Client: The target is the ribosomal silencing factor RsfS from Coxiellaceae, possibly just one domain of it: MMSNALVKIIINTMRKHDGLRINNFNTTILSTLADYIIICSAVSERHASTLANKIVWQMKQCGTLCFSVEGNAKSGWILIDFLDIIVHIMLPDVRNFYNLEELWSM

My starting binder is a nanobody: QVQLQESGGGLVQAGGSLRLSCKASGIIFRIPLATWYRQAPGKERELVALIIANTLHKTVDSVKGRFTISRDNVQNTVYLEMNNLKPEDTAVYYCNAKTFERRRNYWGQGTQVTVSS

Here is the predicted structure of the unmutated complex.
């Protein structure tokens, strides 16, 4: 399955489960392996865990297993590595503090 | 507490190569985001390269094709391979790490790179 189709599946899963401020970035010119970064906000630690679990499960149903899940809801930052696609789920205060989107657009 | 230590700087002639290292200590997990910045005398600090997770990395246009960022998760070390160095690359190079500790952002003290013509 093409990476852009998988990105759409992840974004739709985020929307379905009330993920906020959903953004995605095409990184094919920035990396030799990863094609996309997707980021959204969760309103609580439990919501962040739910989003992460739903995304991992939905991608598994599409035949794509994650390489790793890093961070945790308590830290306010969960990173799901699908190799071609990197997913960030962050609480709003953590997302605003690290401002990762600025780094990627530079 | 995490500490970052840069090394590998020095004096090199134009066209030469250096490998910078940024070793993290006091950490028990992989650093999700590491960046290299540089600051030349009288200039603002600027981003040079970043690495996210295992595979995603970026270098800025001014060093694209010459600099490569990489990591060794076993040694908790991030590298910057600098090839075909130019006098304008002369700067203090700093590494930065963002961790899965809520709102933590760590900086090294920097390593000097001087490129002579």
């Amino acid at each position: 399955m093409m990476s852009n189709a998988l990105v759409k599946i992840i974004i739709n899963t985020m929307r379905k489960h009330d993920g906020l401020r959903i953004n995605n970035f095409n990184t094919t010119i920035l990396s030799t392996l990863a094609d996309y970064i997707i980021i959204c906000s969760a309103v609580s630690e439990r919501h962040a865990s739910t989003l992460a679990n739903k995304i991992v499960w939905q991608m598994k149903q599409c035949g794509t297993l994650c390489f790793s899940v890093e961070g945790n809801a308590k830290s306010g930052w969960i990173l799901i590595d699908f190799l071609d696609i990197i997913v960030h789920i962050m609480l709003p205060d953590v997302r605003n503090f690290y401002n990762l989107e600025e780094l990627w657009s530079m | 507490q995490v500490q970052l230590q840069e090394s590998g700087g020095g004096l090199v002639q134009a066209g030469g190569s250096l490998r910078l290292s940024c070793k993290a200590s006091g950490i028990i997990f992989r650093i999700p985001l590491a960046t290299w910045y540089r600051q030349a005398p009288g200039k603002e600090r600027e981003l040079v390269a970043l690495i996210i997770a295992n595979t995603l990395h970026k270098t800025v246009d001014s060093v694209k094709g010459r600099f490569t960022i990489s990591r060794d998760n076993v040694q908790n070390t991030v590298y910057l391979e600098m090839n075909n160095l130019k006098p304008e690359d002369t700067a203090v190079y700093y590494c930065n790490a963002k961790t899965f500790e809520r709102r933590r952002n760590y900086w090294g003290q920097g390593t000097q790179v001087t490129v002579s013509s």

Where does it sit?

Consultant: Across the target's strands bearing Trp77 and Leu79, the helical region from Asp93 to Trp104, and the loop around Leu30. Numbering runs sequentially along each chain, without an antibody scheme. All structures and outcomes here are computed rather than measured, so real binding may differ.

Client: Does Asn54Arg improve predicted binding?

Consultant: No, it's roughly neutral. In CDR2, Asn54 only grazes the target, whereas arginine lies against target Phe67 and forms a salt bridge with Asp81. Binder Thr55 loses its backbone hydrogen bond to target Ser31, which may offset that. The starting design remains the current lead.

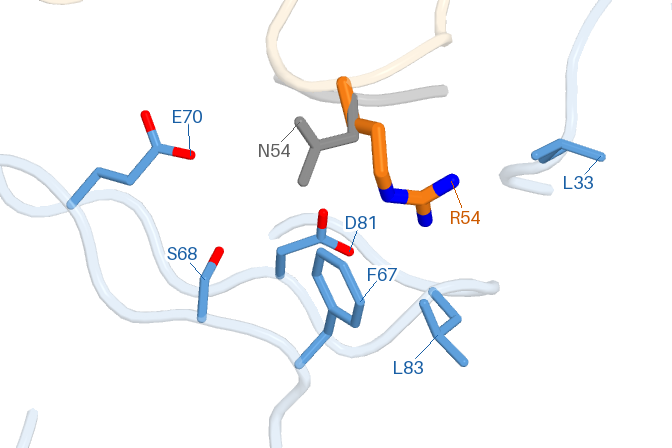
Asn54Arg near target Phe67 and Asp81, with the old side chain gray, the new one orange and target residues blue. These views use one predicted model apiece and draw its polar contacts as dashes; the text follows the consensus of the predictions, so the two can differ.

Client: My colleague expects Ile52Arg + Lys98Met + Thr99Trp to bind more poorly than the current lead. Is that so?

Consultant: Yes, it is predicted to be far worse, with no reliable placement on the target. In the lead, CDR2's Ile52 touches target Trp104, while CDR3's Lys98 rests on Trp77 and Tyr98 and its Thr99 makes a backbone hydrogen bond to Tyr98. Added bulk may crowd these sites, but no single mutation can be blamed.

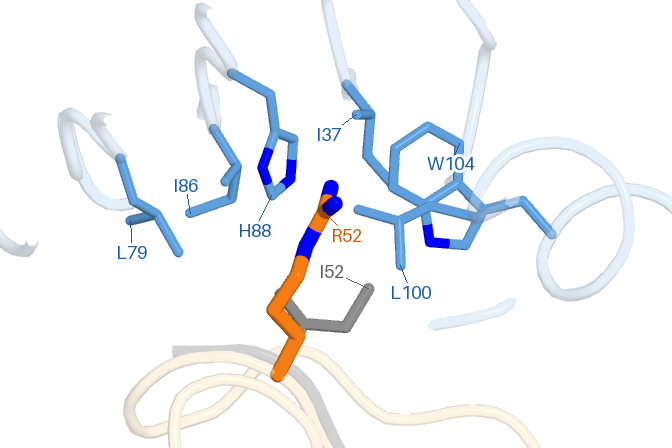
Ile52Arg, overlaid on the earlier design's pose, near target Ile86, His88 and Trp104.

Client: Is the interaction likely to be reinforced by Arg104Lys?

Consultant: No, likely left as is, so the lead stays. Either residue at this CDR3 position makes a backbone hydrogen bond to target Tyr98, which presumably explains the tolerance.

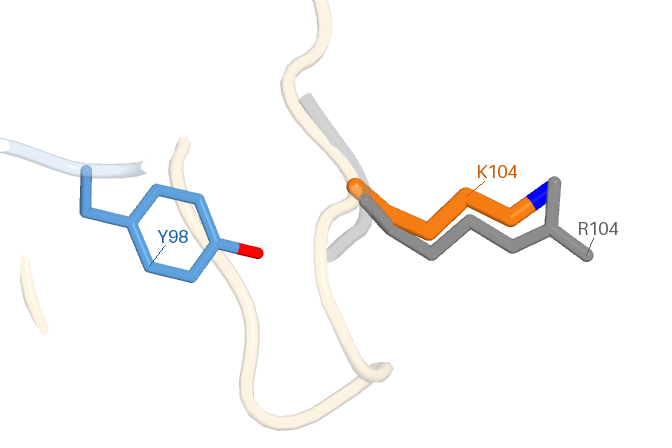
Arg104Lys beside target Tyr98.

Client: What would you expect Leu33Ile to do to binding strength?

Consultant: Probably strengthen it, and this variant becomes the current lead. The CDR1 leucine barely reaches the target, but isoleucine nestles against target Trp77 and Leu100, and binder Thr35 now meets Leu103. Branching closer to the backbone may suit this hydrophobic patch, even though binder Thr55 loses some contacts.

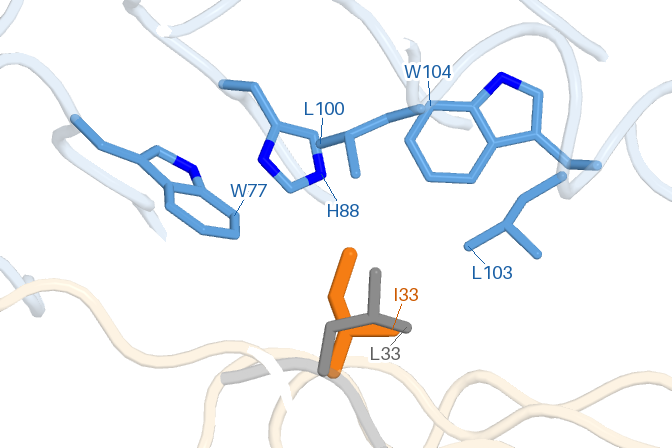
Leu33Ile near target Trp77, Leu100 and Leu103.

Client: Does Arg30Ala + Thr59Lys + Lys98Tyr improve predicted binding?

Consultant: No, it makes it much worse, and no dependable complex emerges. The mutations remove CDR1's salt bridge from Arg30 to target Glu70, add charge where Thr59 skims target Leu30, and put a rigid ring where Lys98 fits against target Trp77, Tyr98 and Leu100. Their effects can't be separated.

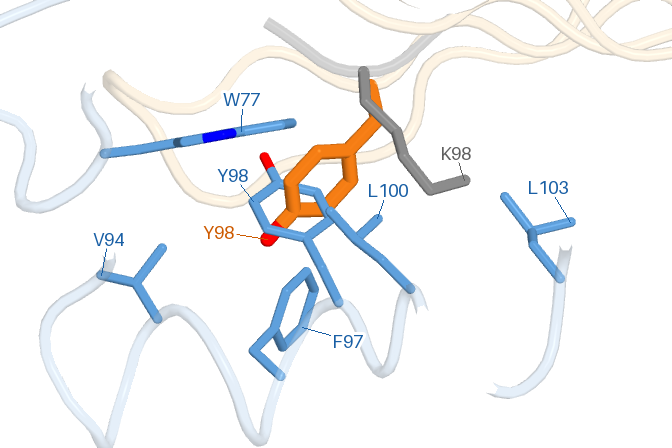
Lys98Tyr, overlaid on the earlier design's pose, near target Trp77, Tyr98 and Leu100.

Client: Is my colleague right to expect poorer binding from Asn54Gly + Lys98Arg + Arg103Phe?

Consultant: Yes, the prediction is worse. Glycine gives up the lead's contact with target Phe67 and hydrogen bond to Asp81. Arg98 touches target Leu103 instead of Leu100. In CDR3, Phe103 still lies against target Val94 and Phe97 but cannot keep the salt bridge to Asp93. The lost polar contacts may matter, although binder Arg102 gains others.

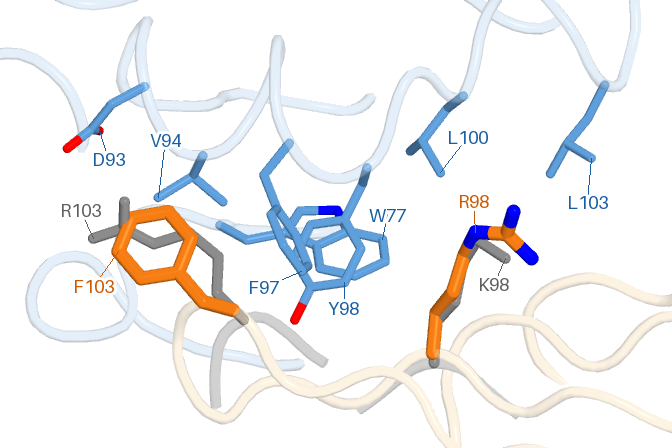
Arg103Phe and Lys98Arg near target Trp77, Asp93, Phe97 and Tyr98.

Client: Is Lys98Arg alone likely to reinforce the interaction?

Consultant: No, it is likely undermined, and we keep the lead. Arginine preserves the charge and the contacts with target Trp77 and Tyr98, again trading Leu100 for Leu103. Its broader tip may fit less well in this particular design, but the contacts offer no clear explanation.

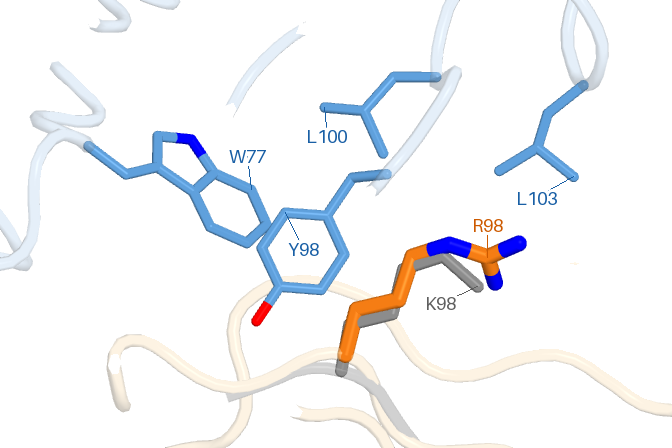
Lys98Arg among target Trp77, Tyr98, Leu100 and Leu103.

Client: What effect on binding would you expect from Pro32Val?

Consultant: Probably weaker binding. Both residues touch target Trp77 from CDR1, but with valine, binder Thr35 comes away from target Leu103. Proline's ring may hold the loop in a useful shape, so it stays.

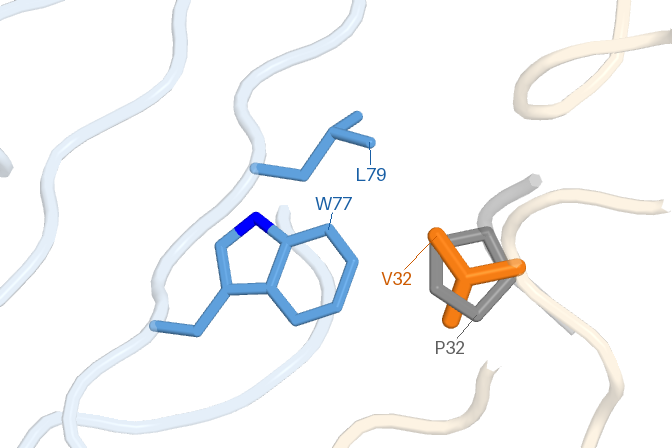
Pro32Val beside target Trp77 and Leu79.

Client: Does Ile33Val improve predicted binding?

Consultant: No, it's about level, and isoleucine stays. Valine keeps target Trp77 but no longer reaches Leu100, so that second contact seems dispensable. Both residues branch near the backbone, which may be their shared advantage over leucine.

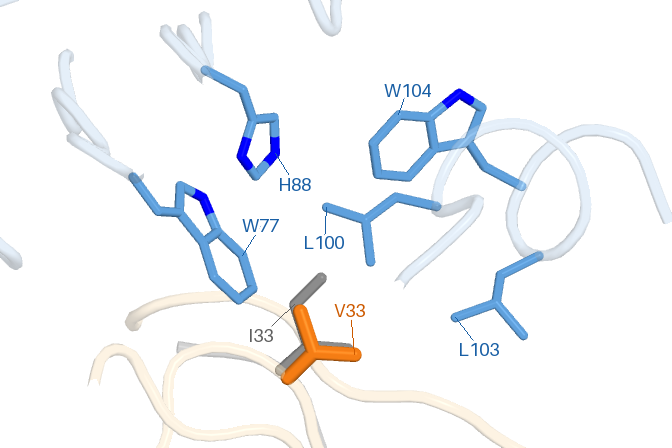
Ile33Val near target Trp77 and Leu100.

Client: My colleague predicts that Ala53Val binds more poorly than the current lead. Do you agree?

Consultant: No, predicted binding is comparable. The CDR2 alanine touches target Leu79 and Asp81, while valine keeps only Leu79, and binder Asn54 loses Phe67 and Asp81. The extra bulk seems tolerated without helping, so alanine stays.

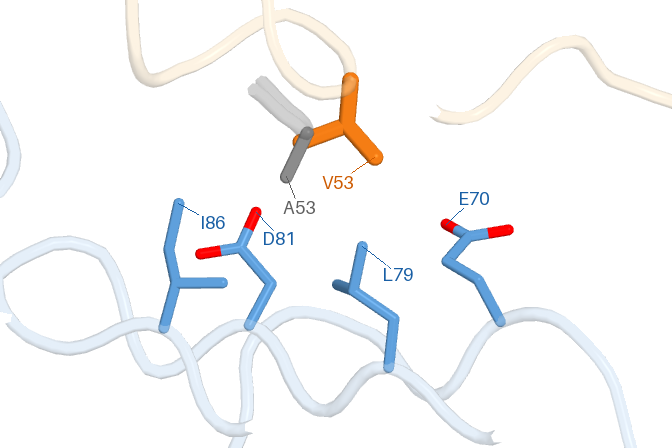
Ala53Val near target Leu79, Asp81 and Ile86.

Client: Is Ile52Glu likely to reinforce the interaction?

Consultant: Yes, likely reinforced, making this the current lead. Glutamate retains isoleucine's packing against target Ile86 and Trp104 and adds hydrogen bonds to His88 and Trp104. Both rings carry nitrogens that can donate to a carboxylate, so this hydrophobic-looking site appears to welcome an acceptor. Binder Ala53 and Thr55 also pick up target Ile86 and Leu83, respectively.

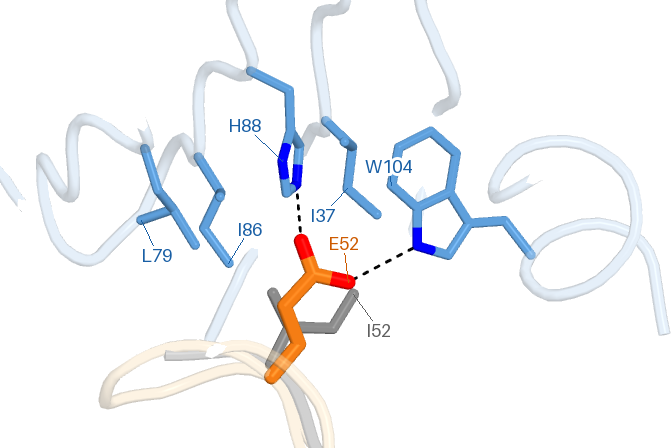
Ile52Glu near target Ile86, His88 and Trp104.

Client: What would you expect from Asn54Arg + Lys58Ala + Lys98Arg?

Consultant: Probably stronger binding, and all three are carried into the new lead. Arg54 adds target Leu83 to asparagine's contacts with Phe67 and Asp81. In CDR2, Ala58 keeps target Leu30 but sheds lysine's hydrogen bonds to the backbone of Trp104 and Met106. Arg98 again trades target Leu100 for Leu103. Meanwhile, binder Thr55 regains its bond to target Ser31, and framework Val60 reaches Met106.

Singly, in earlier leads, Asn54Arg is predicted to be neutral and Lys98Arg harmful. Shortening residue 58 may let CDR2 settle closer, but no variant isolates Lys58Ala, so the credit belongs to the combination.

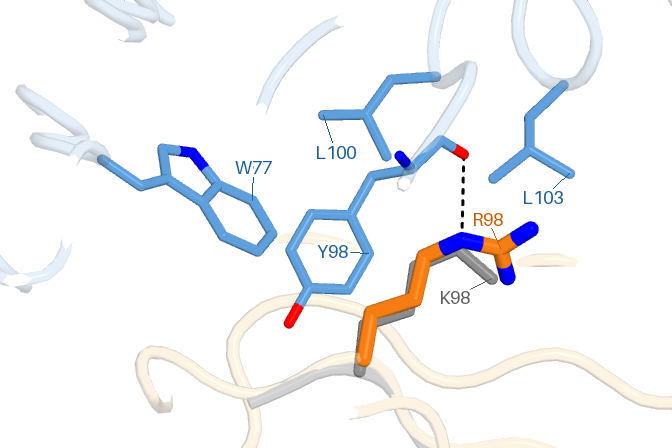
Lys98Arg near target Trp77, Tyr98 and Leu103.

Client: Does Thr55Met + Ala58Lys + Arg104Ile improve predicted binding?

Consultant: No, it makes it far worse. Met55 keeps target Leu33 and Leu83 but loses threonine's hydrogen bonds to Ser31 and the Leu83 backbone. Lys58 bonds to the target backbone at Leu103 and Met106, yet binder Arg54 loses its hold on Asp81 and Leu83. Ile104 preserves the backbone bond to target Tyr98. The disruption seems centred on CDR2, though the blame can't be divided.

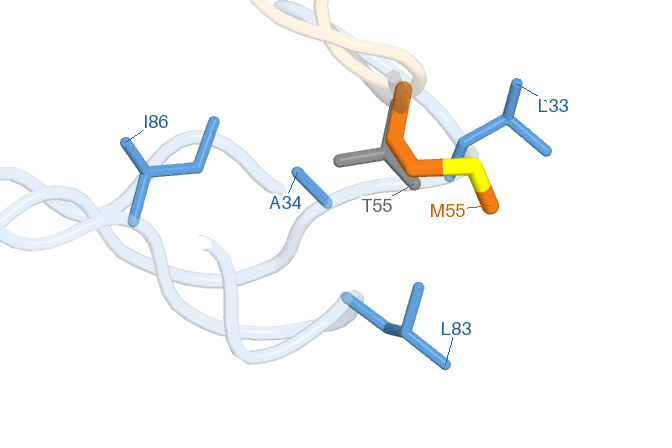
Thr55Met near target Leu33, Ala34 and Leu83.

Client: Would Pro32Ile + Leu56Lys + Phe100Tyr bind more poorly, as my colleague expects?

Consultant: Yes, far more poorly by prediction, with no trustworthy binding position. In the lead, Pro32 touches target Trp77, CDR2's Leu56 touches Ala34, and CDR3's Phe100 lies over Glu70, Gly71, Trp77 and Leu79. Losing proline fits the Pro32Val result, but the added charge or hydroxyl could also contribute.

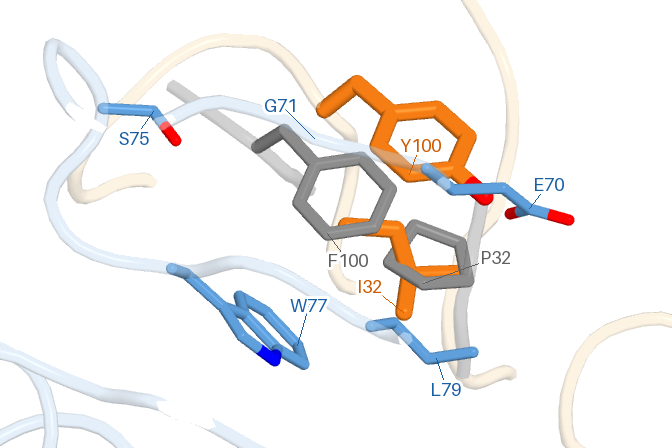
Phe100Tyr and Pro32Ile, overlaid on the earlier design's pose, near target Glu70, Trp77 and Leu79.

Client: Is Arg30Ser likely to reinforce the interaction?

Consultant: No, it likely changes little, and arginine stays. Serine replaces the salt bridge to target Glu70 with a hydrogen bond, suggesting that a neutral polar partner suffices here.

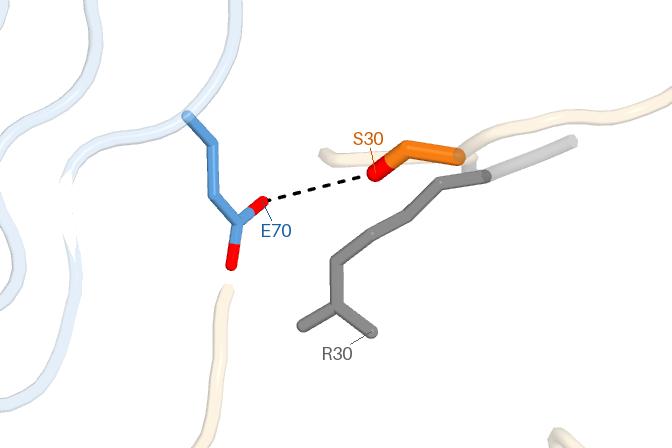
Arg30Ser beside target Glu70.

Client: What would you expect Ile33Gln + Leu56Met + Ala58Leu to do to binding?

Consultant: Probably weaken it greatly. Gln33 loses isoleucine's packing on target Trp77 and Leu100. Met56 extends beyond target Ala34 to Thr27 and Ile37, and Leu58 beyond Leu30 to Ser31 and Met106, but binder Thr55 loses its bond to Ser31. Polarity at 33 or crowding in CDR2 could each outweigh the added contacts.

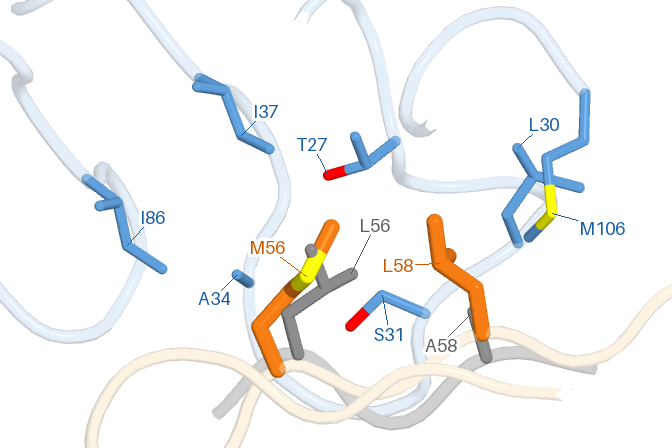
Leu56Met and Ala58Leu near target Leu30, Ala34, Ile37 and Met106.

Client: Does Ala58Arg improve predicted binding?

Consultant: No, it makes it much worse. Arginine keeps target Leu30 and bonds to the backbone of Leu103 and Met106, but binder Arg54 and Thr55 lose their backbone bonds to target Asp81 and Ser31. As with lysine and leucine in this lead, a larger residue appears to gain contacts at its neighbours' expense.

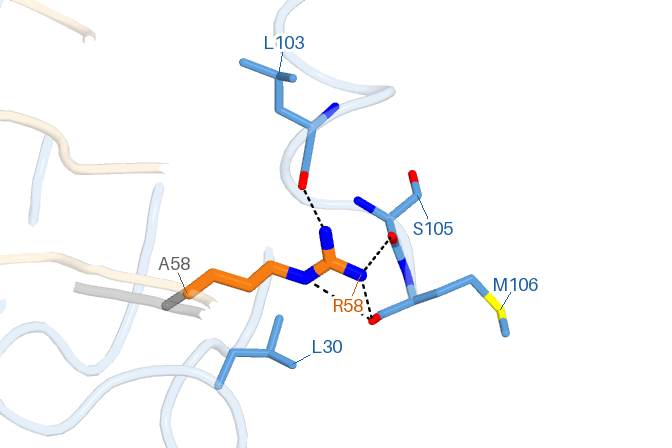
Ala58Arg near target Leu30, Leu103 and Met106.

Client: Which design is best overall?

Consultant: The one carrying Leu33Ile + Ile52Glu + Asn54Arg + Lys58Ala + Lys98Arg. It is predicted to bind far better than the starting design, with a confidently modelled interface.

Its sequence is: QVQLQESGGGLVQAGGSLRLSCKASGIIFRIPIATWYRQAPGKERELVALIEARTLHATVDSVKGRFTISRDNVQNTVYLEMNNLKPEDTAVYYCNARTFERRRNYWGQGTQVTVSS

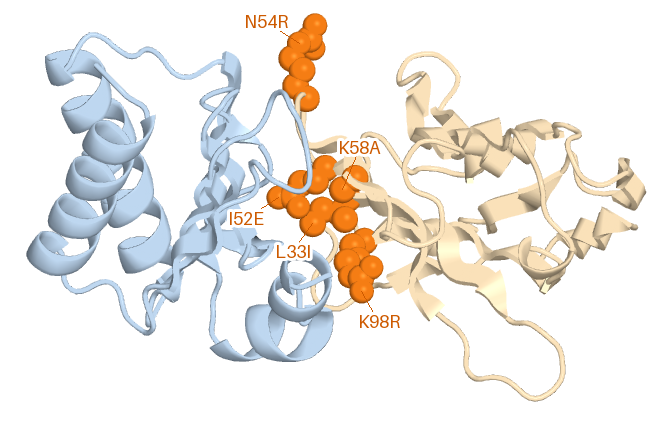
The final complex, with the target pale blue, the binder pale orange and side chains that differ from the start as orange spheres.

Client: What does this target want from a binder?

Consultant: The predictions favor covering target Trp77 with proline at binder position 32 and isoleucine or valine at 33. Phe100 completes that patch, though it is never varied alone. They favor glutamate at 52, hydrogen bonding to target His88 and Trp104, and alanine at 58 alongside Arg54 and Thr55, which hold the target around Asp81, Leu83 and Ser31.

CDR3 grips target Tyr98 largely through backbone bonds, while binder Arg102 pairs with target Glu45 and Asp93. Binder position 98 does best with a long, positive side chain, with arginine appearing in an improved design only in combination. There is latitude for arginine or serine at 30, alanine or valine at 53, and arginine or lysine at 104.

The predictions argue against replacing Pro32 or enlarging Ala58, and less conclusively against a polar residue at 33 or arginine at 52. Above all, they discourage extra contacts that come at the cost of CDR2's hydrogen bonds.